# Tuning a nanobody against a fungal cyclin-domain protein

Our target is a cyclin N-terminal domain-containing protein from Zoopagales, possibly just one domain of it: MTLSKIRSLKSRLLNFGIAQDLELSTIALSYVYFEKLVLARMINKANRRLVAGVCLLLAVKVNERKERRVPQVTAKQLREREFSIYATLGFNLYISPREFMPHLERIFAQLGRSFAKQCYMSLSDRPIYAHLGYRPP

Our starting binder is a nanobody of 113 residues: EVQLVESGGGVVQPGGSLRLSCVASRISISNSLMAWYRQTPGNQRDWLATILPDGTTYYADSVKGRFTVSRDNAKNTVYLQMNSLRPEDTALYYCRDRFEGYWGQGTLVTVSS

Here is the predicted structure of the unmutated complex.
Amino acid sequence: MTLSKIRSLKSRLLNFGIAQDLELSTIALSYVYFEKLVLARMINKANRRLVAGVCLLLAVKVNERKERRVPQVTAKQLREREFSIYATLGFNLYISPREFMPHLERIFAQLGRSFAKQCYMSLSDRPIYAHLGYRPP
Amino acid sequence: EVQLVESGGGVVQPGGSLRLSCVASRISISNSLMAWYRQTPGNQRDWLATILPDGTTYYADSVKGRFTVSRDNAKNTVYLQMNSLRPEDTALYYCRDRFEGYWGQGTLVTVSS
């Protein structure tokens, strides 16, 4: 998986997420999940778009405050793959702020805004950081 | 403290038009990802439109072609031009800064025959 292909998929996820009114932090989480799967060598040319879609689905489930309407683009294949990807992530969708924040900062920069420290204050409103327990390693 | 104040709501007949305004303080809308939403009683807020710092716009399918989001950086104001209004457009309308998640207080639009 080349760096340019990773960037292309991330741009697609960003555009899709904005068009679906997802929180920018949801999109950043999907980037972290996707990169972990690249490092686990689970991504190839045949599956990369499907895997990216499942990464976004998982991020929506943990980070969107309420039932977020995602278009009926979620196929049976996405739902069937969801558990295996969750298992590969070690059944832990929590991402520490230290690991997460660089991705959010890059998204802000891509959208034309310097990341301000007060943006960190909104993370406590996210379900994953306010309501989900942190699992010990 | 960031404040977003919506205005321009009112009562209008079907087929009519309104322009909503959202005046921001303590943030610059030129550097913000601004969006409009609406809510009816007992329902979730529905997203309508987003405007990016570079001027790119996105619209929900339910309002494409009827609503236009725009901004005036000098007035630190975001607008929602609503045309061809329908009774189902009756709602409380909110603006939001999507970078930090601030909401306005809302302005009521009533479309009635």

Let's look at the site. The target offers a helical stretch carrying N15, I18 and A19, then an acidic loop of D21, L22 and E23. Nearby, its L24, F108 and L111 form a hydrophobic patch, with R113 on a loop and Q118 and C119 on a helix beyond. The nanobody meets this surface with framework residues and all three binding loops, the CDRs. Numbering runs sequentially along each chain and follows no antibody scheme.

Every structure and outcome here is computed, so a ranking is a model's prediction of binding, never a measurement. Each round mutates the best design so far, which we call the template.

## Round 1: L33M

We begin in CDR1, where the binder's L33 rests against the target's L24. With L33M, the design ranks far higher and becomes the template. Methionine keeps that contact and also reaches the target's I18, although the binder's R98 loses some packing against target D21. The longer, flexible side chain probably spans this hydrophobic surface better.

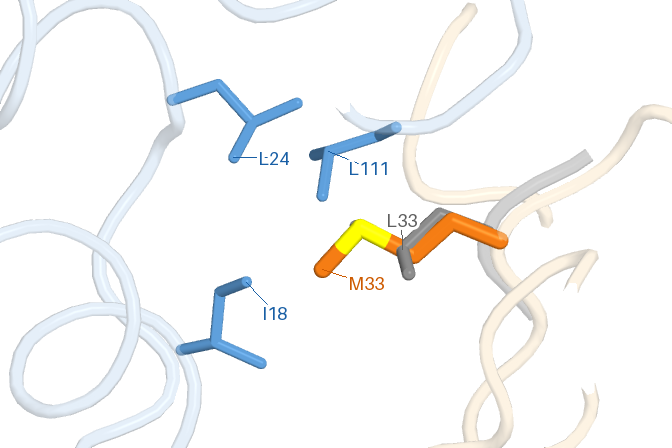
L33M beside target I18, L24 and L111, with the old side chain in gray, the new one in orange and target residues in blue. Each close-up shows one of several predicted models, with close polar atoms joined by dashes; the text follows the consensus of the predictions, so the two can differ.

## Round 2: Y58F/F99I

Y58F/F99I changes two aromatic residues. In CDR2, Y58 hydrogen-bonds to target N15 and lies against I18 and A19; in CDR3, F99 nestles among target L24, F108, L111 and R113. The pair ranks far worse, and the template stays. F58 touches the same neighbors without the hydrogen bond, while I99 retains only F108. Either loss could be responsible, and added packing from the binder's T50 and R98 does not compensate.

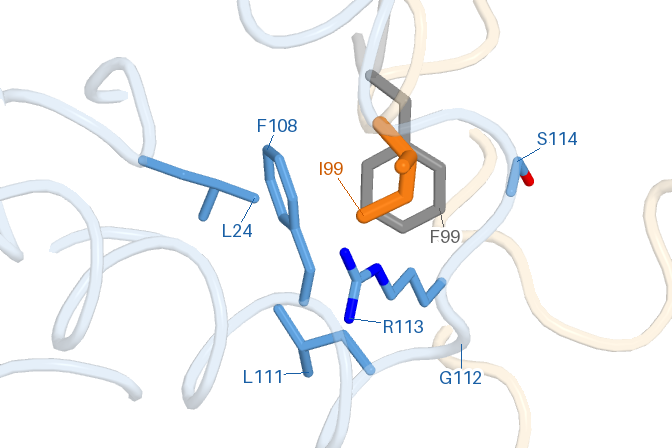
F99I with the target's L24, F108 and the stretch from L111 to S114.

## Round 3: F99S/Y102M

Both mutations in F99S/Y102M fall in CDR3, where F99 covers the hydrophobic patch and Y102 has no lasting contact with the target. This variant ranks far lower. Serine touches only target R113, and M102 stays unengaged. Uncovering the patch is the likelier cause, though we cannot separate the two changes.

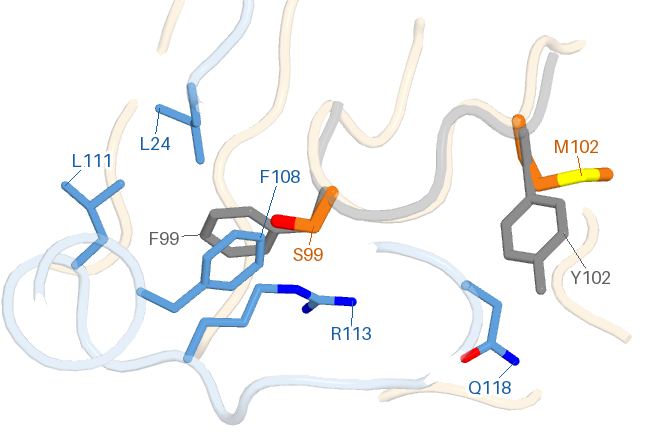
F99S/Y102M, shown with target L24, F108, L111, R113 and Q118.

## Round 4: R98L

Also in CDR3, R98 forms a salt bridge with target D21 and a hydrogen bond to the backbone of target L22. R98L ranks far worse than the template. The model cannot place this binder reliably, so we have no new contacts to read. Leucine can make neither polar interaction, which plausibly explains the drop.

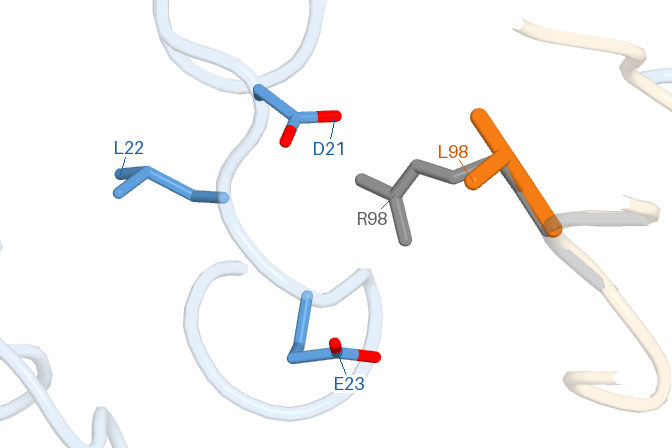
R98L laid onto the template's pose, near target D21, L22 and E23.

## Round 5: N31H/G101N

Now consider N31H/G101N. In CDR1, N31 makes a backbone hydrogen bond to target R113, while G101 in CDR3 has no consistent partner. The design ranks better, and both mutations enter the template. H31 only brushes target G112 and R113, and N101 grazes target S122. Such faint contacts do not explain the gain, and neither mutation can take the credit alone.

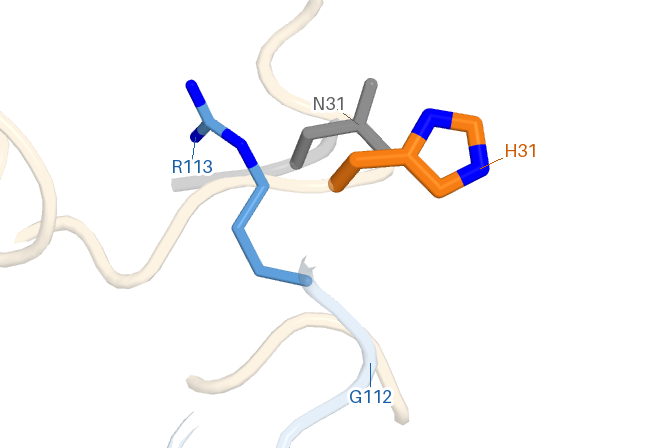
N31H next to the target's G112 and R113.

## Round 6: E100G

The binder's E100, in CDR3, leans on target R113 and Q118 and forms a salt bridge with that arginine. Removing its side chain with E100G gives a design that ranks lower. Glycine makes only glancing contact with target Q118 and S122. Charge and bulk disappear together, so lost packing may be enough to account for the result.

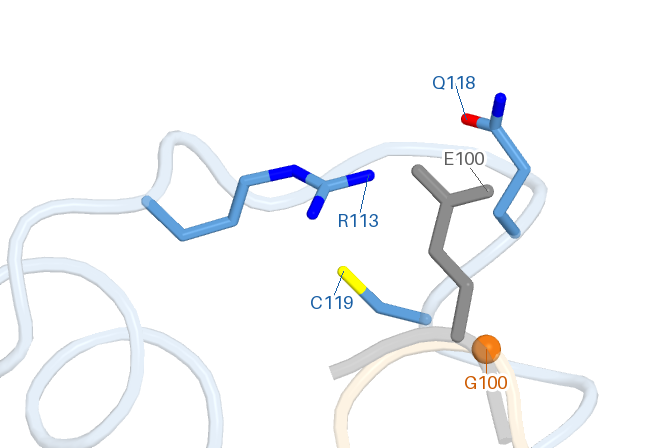
E100G with target R113, Q118 and C119.

## Round 7: H31Y/Y58V

H31Y/Y58V replaces a histidine that skims target G112 and R113, and a tyrosine that lies along target N15, I18 and A19 while hydrogen-bonding to N15. Together they rank far worse. Y31 hardly reaches R113, and V58 holds only A19. The reduced coverage of the helix looks like the main cost, although this pairing cannot prove it.

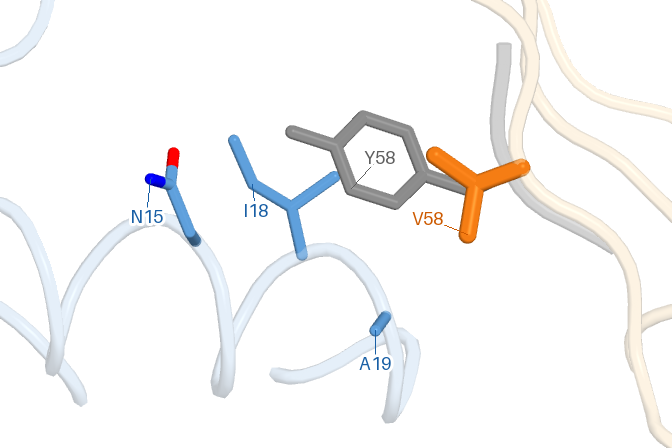
Y58V alongside target N15, I18 and A19.

## Round 8: R98N

R98N puts a short, neutral amide in place of the arginine that grips target D21 and the L22 backbone. It ranks far below the template. The nanobody is modelled in a different pose, with N98 hydrogen-bonded to the backbone of target F91. We can infer that polarity without arginine's reach and charge is too little to hold the original arrangement.

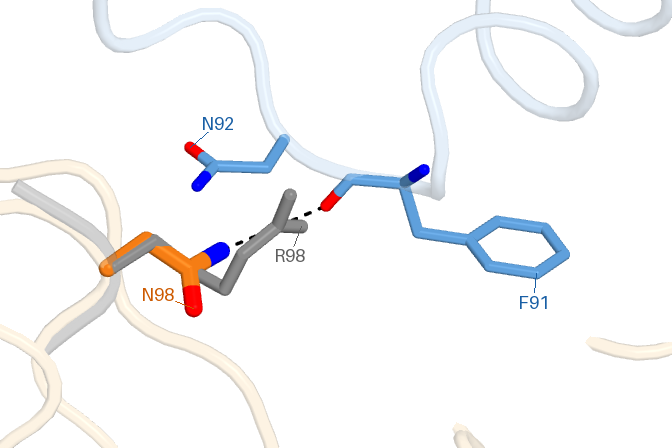
R98N near target F91 and N92, with the template binder laid onto the variant's pose.

## Round 9: Y58R

With Y58R we change only the tyrosine that covers target N15, I18 and A19. The result ranks far lower. Arginine touches just A19, and the bond to N15 is gone, though the binder's S32 gains a hydrogen bond to target R113. A long, charged chain seems a poor substitute for a broad ring on this helix.

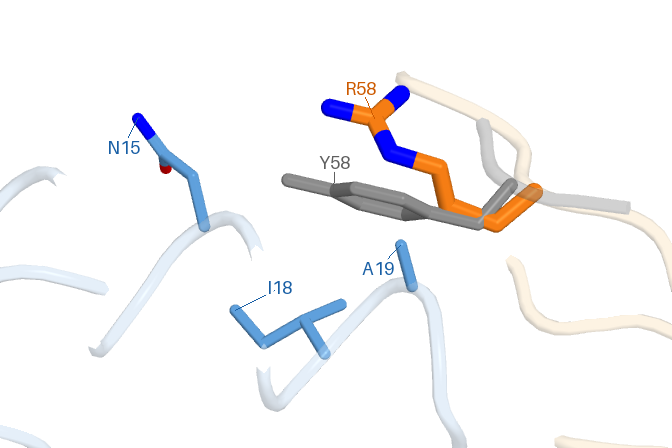
Y58R and the target's N15, I18 and A19.

## Round 10: Y58V/E100V

Y58V/E100V alters that same helix-facing tyrosine, along with the glutamate that contacts target R113 and Q118. This combination ranks worse. On the target, V58 keeps only A19 and V100 only Q118. Notice that the drop is milder than in round 7, which also includes Y58V. Perhaps E100V helps, or H31Y hurts; neither is tested alone.

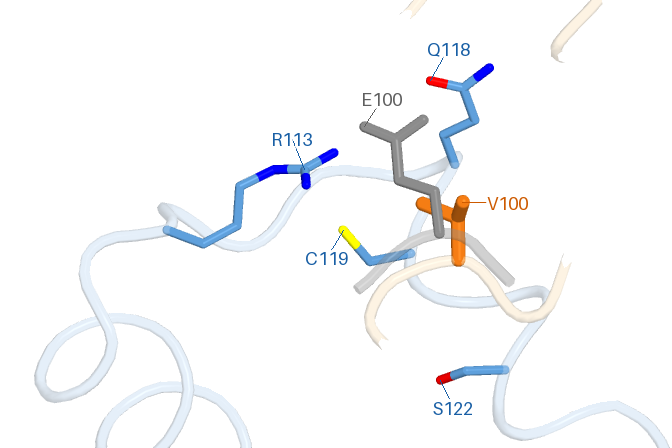
E100V among target R113, Q118, C119 and S122.

## Round 11: Y58F/R98T

In Y58F/R98T, the binder trades the tyrosine bonded to target N15 for phenylalanine, and the arginine bonded to target D21 and L22 for threonine. The variant ranks far worse, and no dependable pose emerges. Given the other substitutions at 98, losing arginine could suffice, so we learn little about the tyrosine's hydroxyl.

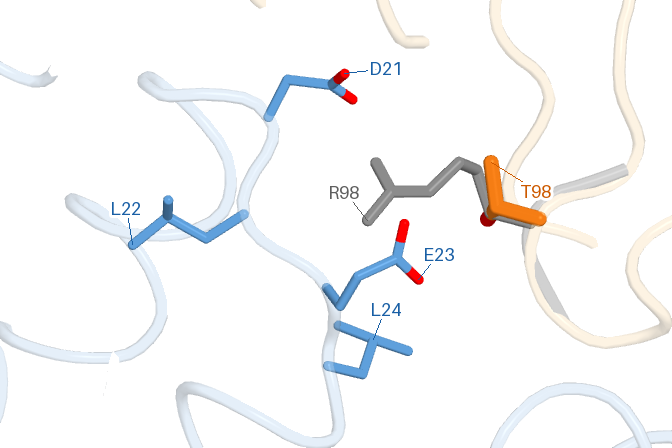
R98T superimposed on the template's pose, with target D21, L22, E23 and L24.

## Round 12: P53M

P53, in CDR2, sits against target L111 in the hydrophobic patch. P53M ranks lower than the template. Methionine contacts target G112 instead of L111. Proline's compact ring may fit this spot better, and its rigidity may also help shape the binder's loop.

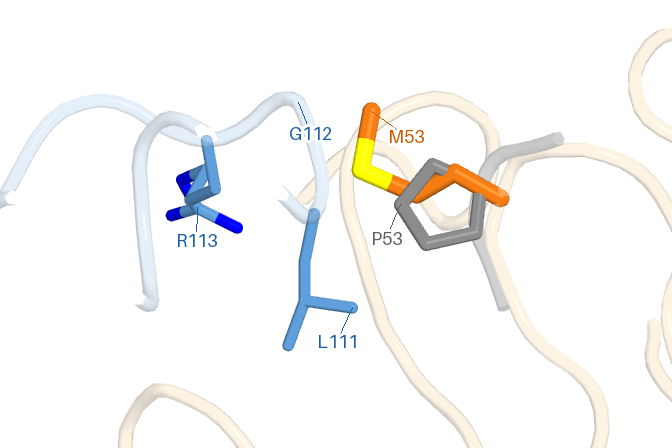
P53M beside target L111, G112 and R113.

## Round 13: R98H

What about R98H, which offers an imidazole ring where arginine engages target D21 and the L22 backbone? It ranks far lower, and the binder's placement becomes uncertain. Histidine is shorter and mostly uncharged at neutral pH, so it probably cannot reproduce arginine's hold on the acidic loop.

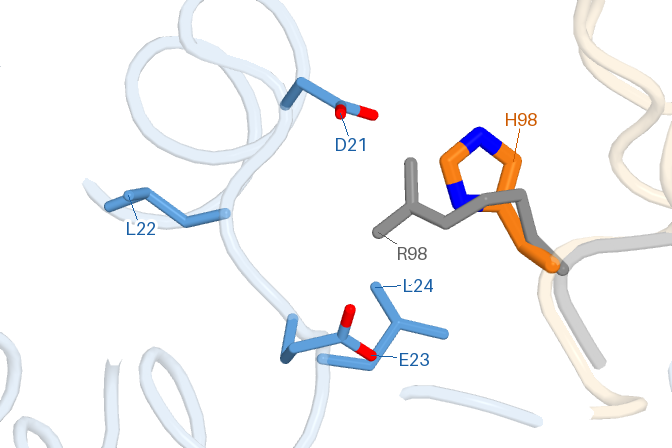
R98H overlaid on the template's pose, by target D21, L22, E23 and L24.

## Round 14: Y58I

Y58I brings a branched hydrophobic side chain to the position where tyrosine spans target N15, I18 and A19. The design ranks far worse. Isoleucine touches only I18, and the binder's framework residue W47 loses contact with A19. The binder's S32 picks up a hydrogen bond to target R113 without rescuing it. Apparently this helix needs more than hydrophobicity: a flat ring, a hydrogen bond, or both.

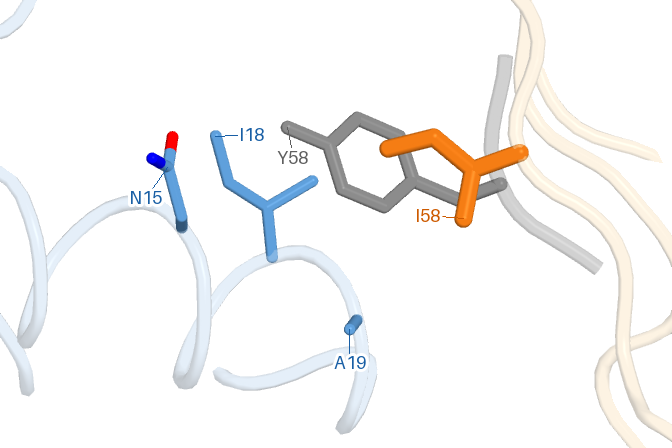
Y58I with target N15, I18 and A19.

## Round 15: P53F/F99W

P53F/F99W enlarges two binder residues that share target L111, with F99 also meeting target L24, F108 and R113. The double mutant ranks far lower. The model finds no convincing way to seat it. Crowding around L111 is a reasonable guess, but we have no contacts to confirm it.

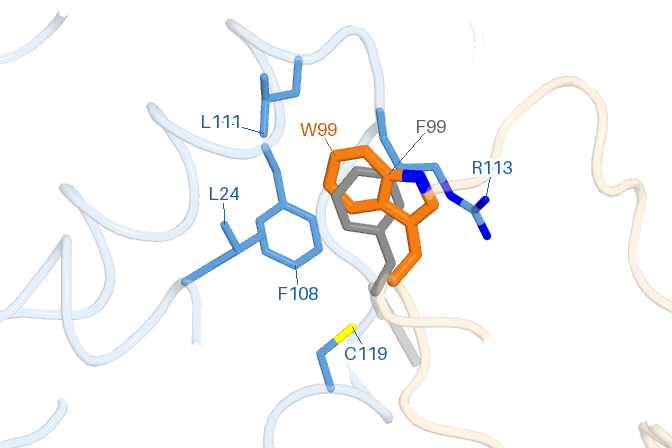
The F99W mutation of this pair, with target L24, F108, L111, R113 and C119.

## Round 16: F99W

Here F99W comes alone, replacing the phenyl ring that lies among target L24, F108, L111 and R113. It ranks far worse than the template. Tryptophan touches the very same residues, so the contacts do not explain the result. Its larger ring may simply fit less well, and this mutation could by itself account for the previous round's drop.

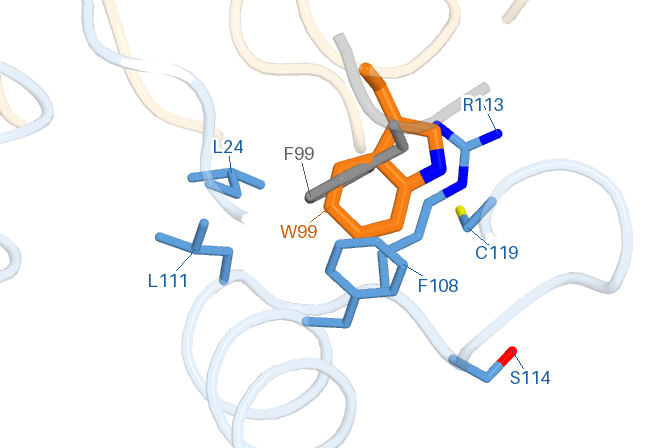
F99W surrounded by target L24, F108, L111, R113, S114 and C119.

## Round 17: E100I

We return to E100, with its salt bridge to target R113 and its packing against R113 and Q118. E100I ranks higher and joins the template. Isoleucine gives up the salt bridge and settles against target Q118 and C119. Set beside the glycine result, this suggests that filling the space along that helix matters more than pairing charges, perhaps because glutamate is costly to pull out of water.

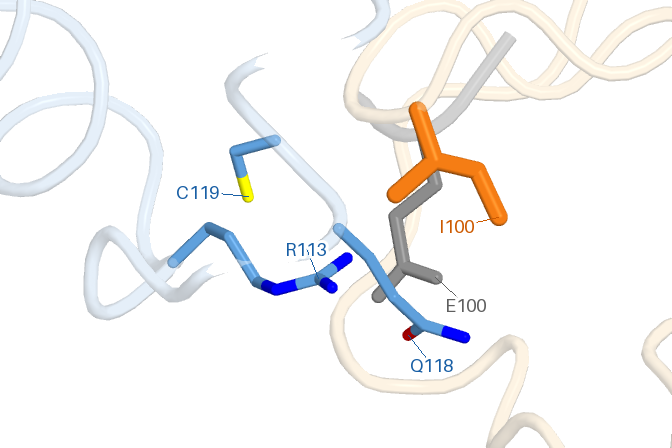
E100I next to target R113, Q118 and C119.

## Round 18: F99V

F99V puts a small, branched residue where phenylalanine contacts target L24, F108, L111 and R113. It ranks far lower, leaving the template unchanged. Valine keeps F108 and R113 but loses both leucines. Elsewhere, the binder's S32 and D97 gain polar contacts with target R113, and its R98 regains packing against target D21. These apparently cannot make up for a poorly filled hydrophobic patch.

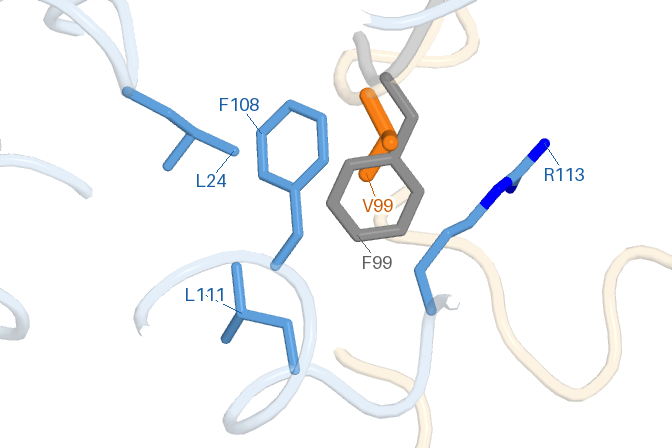
F99V with the target's L24, F108, L111 and R113.

## The resulting design: N31H/L33M/E100I/G101N

The best design overall carries the mutations from rounds 1, 5 and 17: EVQLVESGGGVVQPGGSLRLSCVASRISISHSMMAWYRQTPGNQRDWLATILPDGTTYYADSVKGRFTVSRDNAKNTVYLQMNSLRPEDTALYYCRDRFINYWGQGTLVTVSS

It ranks far better than the starting nanobody, and its predicted interface is confident. In this complex, the binder's N101 also makes a hydrogen bond to target D125.

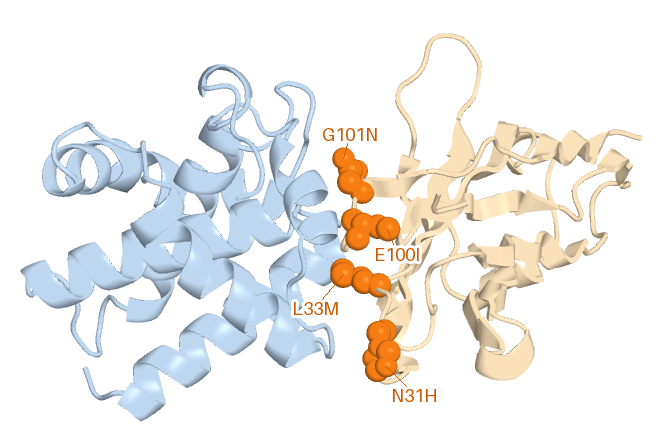
The whole final complex, with the target in pale blue, the binder in pale orange and the side chains that differ from the start as orange spheres.

## What this target wants from a binder

So what do the predictions favor? They point to three binder anchors: arginine at 98 for the target's D21 and L22 backbone, phenylalanine at 99 for its hydrophobic patch, and tyrosine at 58 for its N15, I18 and A19. Every variant that changes one of these ranks lower, usually by a wide margin, although the value of tyrosine's hydroxyl is never isolated. The binder's Y37, W47 and R96 also contact the acidic loop, but go untested.

Around the anchors, predicted binding benefits from well-fitted hydrophobic side chains: methionine at 33 against target I18 and L24, isoleucine at 100 against target Q118 and C119, and the original proline at 53 against target L111. Histidine at 31 and asparagine at 101 are favored as a pair.

The predictions argue against shorter, neutral residues at 98, smaller or larger ones at 99, nonaromatic ones at 58, added bulk at 53 and glycine at 100. They favor keeping the anchors intact and improving the packing beside them.